Nanobody variants against an HNH domain-containing protein

The target is a bacterial HNH domain-containing protein: MSENSGLAIPKPQWKKKRKRHKQSILNTARGTCFLCARLHNDLREKYTEEHHIIFGSGQRDISEAEGLKVDLCLDHHRAGPEAVHNNQEMRELLCRIVQEEYEKSHTREEWMDISRKNYLE

The starting binder is a nanobody, numbered sequentially along its chain: EVQLLESGGGEVQPGGSLRLSCAASGFTFSPFFMSWYRQAPGKQREWVSVILWGGITNYAESVKGRFTISRDNAKNTLYLQMSSLRAEDTAVYYCAKQSLSSLSPTDEKDNYWGQGTLVTVKP

The predicted pose of the binder on its target:
């Protein structure tokens, strides 16, 4: 992107942009599919797409703000029999996984406020 | 407190079968992955099998087709049916409550462990 297309306007240096939302709270190896790794011990590098696990009410991107996201290969994101788009059990699996990780540093009440469902009971 | 108690180990001839059980208490059983691991003398502990809620299962390649993991959520019990046993299956077998967010089936971080049950397959 070129902000120097003729007339660049200096950005205020004292107005630091709020840094990026959290990286995923789930640990992933670079370039790996979370579900390939978690279910099949397959850590090979693959093309992946980011999948947001939970949406909050009002269509806000709570998953992005709280890092409730994972990288998935096409087979686990959109196309295969274990793909989250085609498989409710896989969607619920990710919700359970991310709830457990979230609750290491947050309360059950905080989880319920953002997700509205308890996947661990 | 999480408690896992294995049973069913013993001596068996090559080609034989055993069924291991793991009684679980101290946590809500059904939403968690449950796994079996084993440790042969002088070797590192290795993952054997995992079962998810809903019954999805995965196995280490060395046992696939010979071992079957299952669970009874009403009884808080995990099972491992072993068949076609070989000398290399001799090990202490451990039941584990596996963290849902572990990196992979072989990642032992944050596992809770039973004390193990010995399986000996005679040479």
């Amino acid at each position: 992107m070129s902000e120097n297309s003729g007339l660049a306007i200096p950005k205020p240096q004292w107005k630091k942009k709020r840094k990026r939302h959290k990286q995923s709270i789930l640990n992933t190896a670079r370039g790996t599919c979370f579900l390939c790794a978690r279910l099949h011990n397959d850590l090979r590098e693959k093309y992946t797409e980011e999948h947001h696990i939970i949406f909050g009410s009002g269509q806000r991107d709570i998953s992005e703000a709280e890092g409730l996201k994972v990288d998935l290969c096409l087979d686990h994101h959109r196309a295969g029999p274990e793909a989250v788009h085609n498989n409710q059990e896989m969607r619920e699996l990710l919700c359970r996984i991310v709830q457990e990780e979230y609750e290491k540093s947050h309360t059950r009440e905080e989880w319920m406020d953002i997700s509205r469902k308890n996947y661990l009971e | 407190e999480v408690q896992l108690l294995e049973s069913g180990g013993g001596e068996v001839q090559p080609g034989g079968s055993l069924r291991l059980s793991c009684a679980a208490s101290g946590f809500t059983f059904s939403p968690f992955f449950m796994s079996w691991y084993r440790q042969a003398p002088g070797k590192q502990r290795e993952w054997v099998s995992v079962i998810l809620w809903g019954g999805i299962t995965n196995y280490a390649e060395s046992v696939k087709g010979r071992f079957t993991i299952s669970r009874d959520n009403a009884k808080n019990t995990l099972y491992l049916q072993m068949s076609s046993l070989r000398a290399e299956d001799t090990a202490v077998y451990y039941c584990a409550k596996q963290s849902l967010s572990s990196l992979s089936p072989t990642d032992e971080k944050d596992n809770y462990w039973g004390q193990g049950t010995l399986v000996t397959v005679k040479p």

All structures and outcomes here are computed predictions, not measurements, and real binding may differ.

(1) Phe33Gly removes a CDR1 ring that rests against the target's Arg38. The predicted complex is looser than with the starting design. No reliable binding pose emerges, so the reason is an inference: glycine has no side chain to replace the ring's packing, and it may also make the loop more flexible.

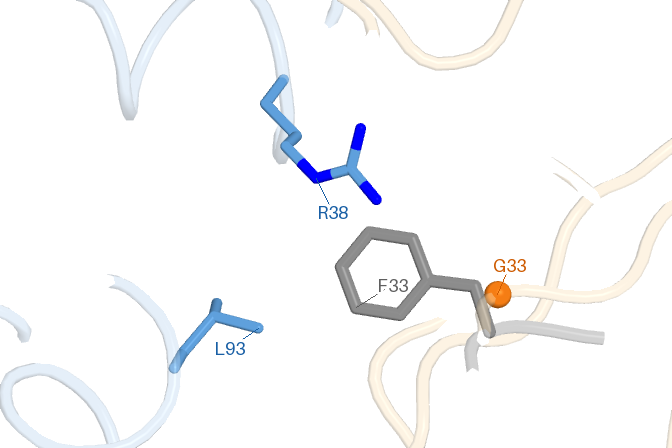
Phe33Gly near target Arg38 and Leu93, with the old side chain in gray, the new residue in orange and target residues in blue. In every panel, a dashed line is a polar contact in that particular model; the description keeps to bonds found in a majority of the models.

(2) Leu100Tyr alters a CDR3 leucine that packs against target Arg96, Ile97 and Glu100 and makes backbone hydrogen bonds to Arg38 and Glu100. With this edit, predicted binding appears diminished. The binder cannot be placed with confidence; perhaps the long, flat ring fits poorly where a branched aliphatic side chain sits.

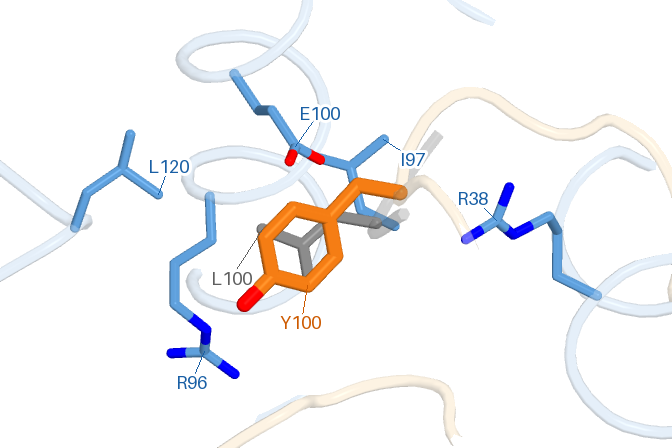
Leu100Tyr with target Arg38, Arg96, Ile97, Glu100 and Leu120.

(3) Leu100His puts a smaller ring in place of the same leucine, which lies against target Arg96, Ile97 and Glu100. When it is modeled, the complex is destabilized. The pose is again uncertain. Taken together, tyrosine and histidine suggest that this site prefers leucine's shape and nonpolar character to a ring carrying polar atoms.

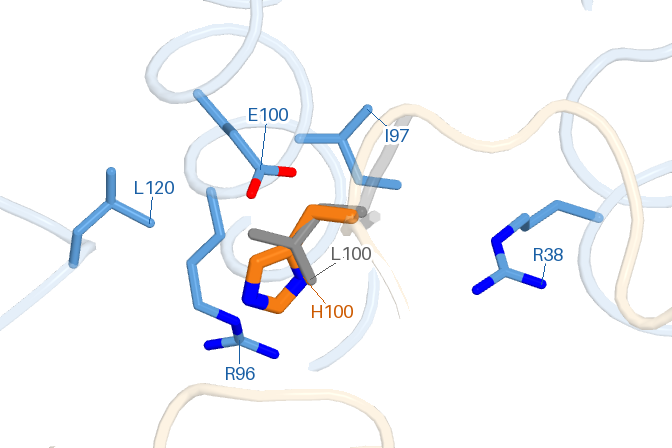
Leu100His with target Arg38, Arg96, Ile97, Glu100 and Leu120.

(4) Pro105Gln replaces a CDR3 proline that leans on target Asn41. The predicted complex is about as tight as before, so the starting design remains the best design so far. Glutamine keeps that packing, adds a backbone hydrogen bond to Asn41, and hydrogen-bonds to the backbone of target Arg38 and Leu39. These bonds may only repay the cost of stripping water from the polar groups.

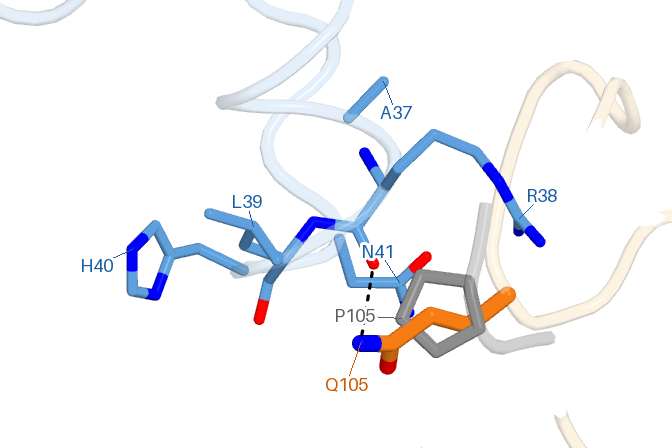
Pro105Gln beside the target stretch from Ala37 to Asn41.

(5) Asp110Glu lengthens the CDR3 side chain that forms a salt bridge with target Lys104. In its presence, modeled binding appears weaker. There is no dependable pose to inspect, but since the charge is unchanged, the reach and orientation of the carboxylate probably matter.

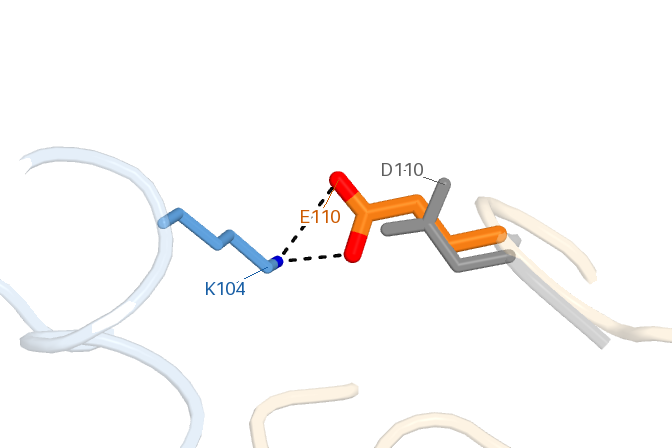
Asp110Glu with target Lys104.

(6) Ser101Leu changes a CDR3 serine that hydrogen-bonds to target Glu101. The edit destabilizes the modeled complex, and the binder's placement becomes uncertain. Leucine has no hydroxyl to make that bond, and its nonpolar bulk is probably a poor neighbor for a charged carboxylate.

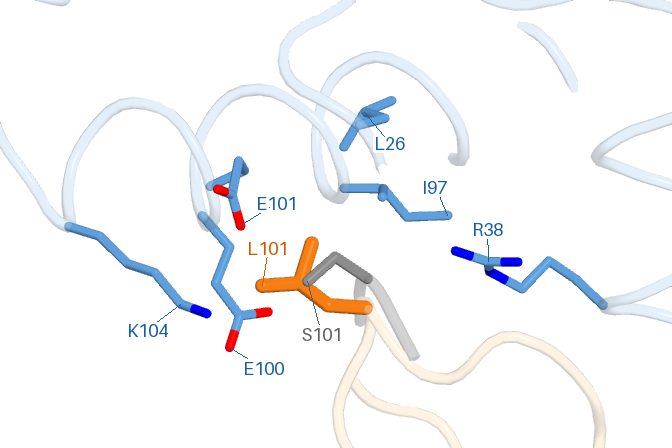
Ser101Leu with target Leu26, Arg38, Ile97, Glu100, Glu101 and Lys104.

(7) Ser102Ala removes the hydroxyl from a CDR3 residue that makes a backbone hydrogen bond to target Arg38. The complex is predicted to be tighter, and this becomes the best design so far. Alanine keeps the backbone bond, while over in CDR1 the binder's Phe32 gains packing against target Leu120. The hydroxyl seems dispensable, though the unchanged local contact does not explain the gain.

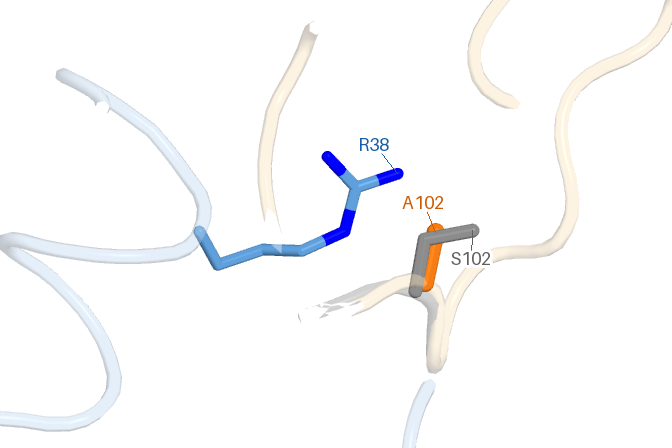
Ser102Ala with target Arg38.

(8) Ala102Glu replaces the newly adopted alanine, whose contact is that backbone bond to target Arg38. Predicted binding appears greatly diminished, and no trustworthy pose is found. An acid near an arginine can look attractive, but the ranking of alanine, serine and glutamate suggests that this position favors something small and nonpolar.

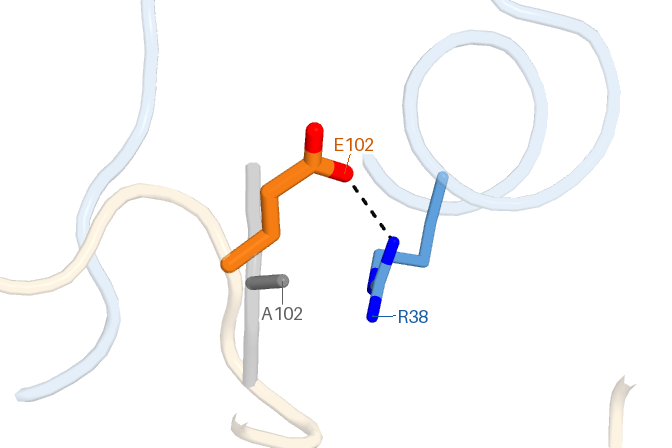
Ala102Glu with target Arg38.

(9) Phe32Leu, made on the Ser102Ala design, exchanges the CDR1 ring that touches target Leu120. When it is modeled, the complex is strongly destabilized. Leucine contacts target Arg96 instead. The binder's Pro31 and Trp53 lose their packing with target Leu120 and Glu89, respectively, and its Ser99 loses a hydrogen bond to target Glu100. The phenyl ring may therefore help seat all three binding loops.

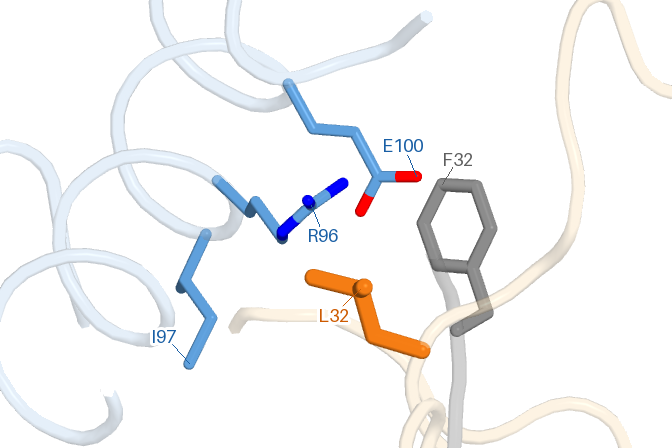
Phe32Leu with target Arg96, Ile97 and Glu100, the old binder laid onto the new pose.

(10) Thr106Leu changes a CDR3 threonine that only grazes target Asn41. The predicted complex is much looser than with the best design so far, and its arrangement is unresolved. So slight a contact does not explain so large a loss; threonine may instead help maintain the loop's shape.

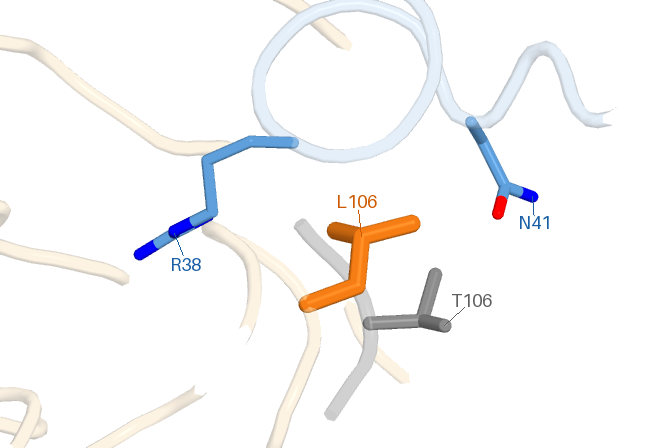
Thr106Leu with target Arg38 and Asn41, the variant laid onto the earlier design's pose.

(11) Pro105His replaces the proline, which now lies against target Arg38 and Asn41. Predicted binding appears greatly enhanced, and the edit is carried forward with Ser102Ala. Like glutamine, histidine hydrogen-bonds to the backbone of target Arg38 and Leu39 and makes a backbone bond to Asn41, but its packing extends beyond Asn41 to Leu39 and His40. The binder's Ser99 also gains a hydrogen bond to target Lys104. Pairing polar bonds with broader packing probably sets histidine apart.

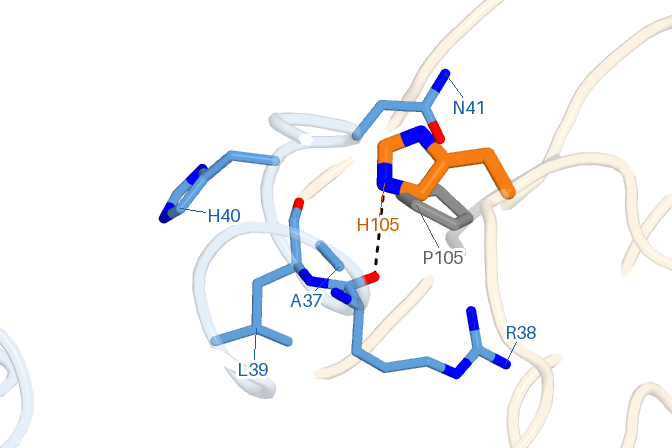
Pro105His beside the target stretch from Ala37 to Asn41.

(12) Asp110Tyr replaces the aspartate that both touches target Lys104 and forms a salt bridge with it. The modeled complex is severely destabilized. Tyrosine keeps the packing but offers no negative charge. The binder also loses the salt bridge from its Lys97 to target Glu100 and the backbone bond from its Ser104 to target Arg38, although its Trp53 gains contact with target Arg96. Alongside the glutamate result, this suggests a need for both charge and short reach.

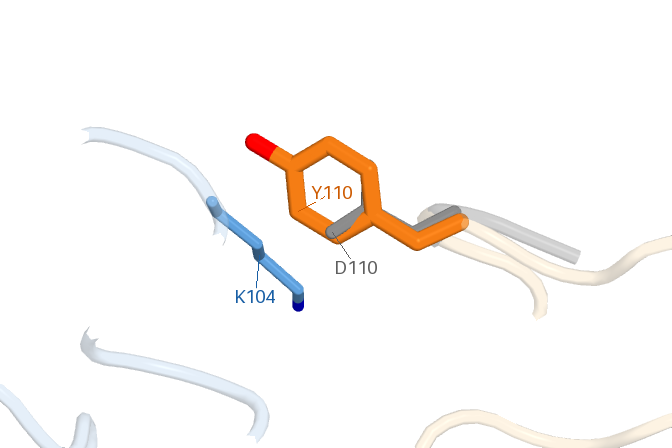
Asp110Tyr with target Lys104.

(13) His105Thr shortens the residue that hydrogen-bonds and packs along the target from Arg38 to Asn41. The complex is expected to be far looser than with the best design so far. Threonine still touches target Leu39, His40 and Asn41, but the position's hydrogen bonds vanish. Among other shifts, the binder's Trp53 trades target Met90 for Arg96. Glutamine supplies the bonds and threonine the packing, so histidine's advantage likely depends on having both.

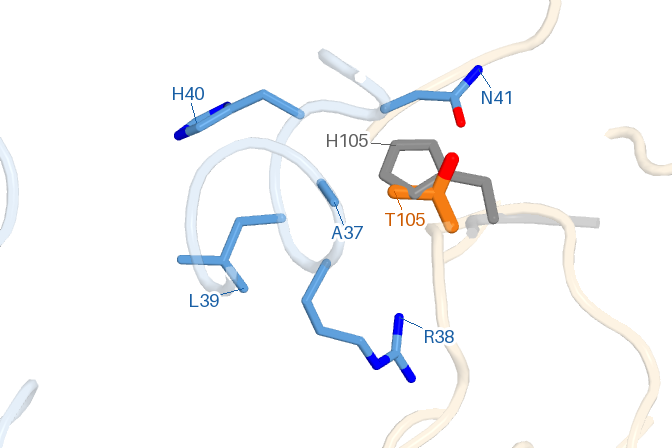
His105Thr beside the target stretch from Ala37 to Asn41.

(14) Ser99Leu alters a CDR3 serine that hydrogen-bonds to target Glu100 and Lys104 and makes a backbone bond to Arg38. With leucine present, computed binding appears reduced. The backbone bond survives, but the other bonds give way to packing against Glu100. That target glutamate gains a backbone bond from the binder's Ser101, yet loses its salt bridge with binder Lys97 and its contact with binder Phe32. A small hydroxyl probably suits this charged cluster better.

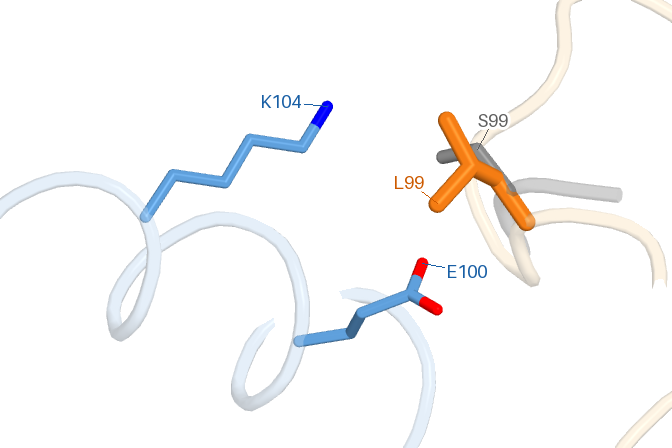
Ser99Leu with target Glu100 and Lys104.

(15) Ser104Leu, made on the Ser102Ala+Pro105His design, changes a CDR3 serine with a backbone hydrogen bond to target Arg38. When it is modeled, the complex is stabilized, and the edit is kept. Leucine preserves the bond and packs against target Ala37, Asn41 and Leu43. The binder's Leu103 gains contact with target Ala37 and a backbone-to-backbone bond with Arg38, while binder Ser101 gains a hydrogen bond to target Lys104. Leucine likely covers a partly nonpolar patch that serine leaves open.

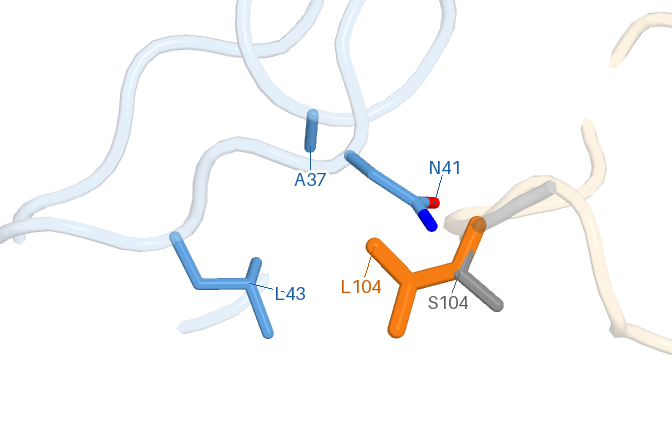
Ser104Leu with target Ala37, Asn41 and Leu43.

The best design overall carries Ser102Ala+Ser104Leu+Pro105His and is predicted to bind far better than the start, with a confidently modeled interface.

Its sequence is: EVQLLESGGGEVQPGGSLRLSCAASGFTFSPFFMSWYRQAPGKQREWVSVILWGGITNYAESVKGRFTISRDNAKNTLYLQMSSLRAEDTAVYYCAKQSLSALLHTDEKDNYWGQGTLVTVKP

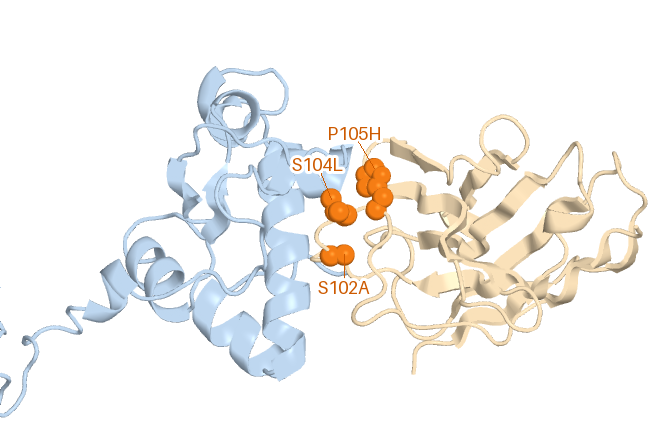
The whole final complex, with the target in pale blue, the binder in pale orange and side chains that differ from the start as orange spheres.

The predictions favor a binder whose CDR3 spans two neighboring parts of this target. Along the target stretch from Ala37 to Leu43, they favor backbone hydrogen bonds to Arg38, with a small alanine at binder position 102, a hydrophobic leucine at 104, and a histidine at 105 that can both pack and hydrogen-bond. Along the target helix from Arg96 to Lys104, they favor an aliphatic leucine at binder position 100, small hydroxyl side chains at 99 and 101, and a short acid at 110. In CDR1 they favor keeping the binder's Phe32 and Phe33, while its Trp53 in CDR2, never edited here, adds further packing.

The predictions argue against polar rings at binder position 100, a long acid at 102, and a longer or uncharged residue at 110. They also disfavor leucine at 99, 101 and 106. Added hydrophobic bulk appears to pay off where it meets nonpolar target surface and leaves the existing hydrogen bonds intact.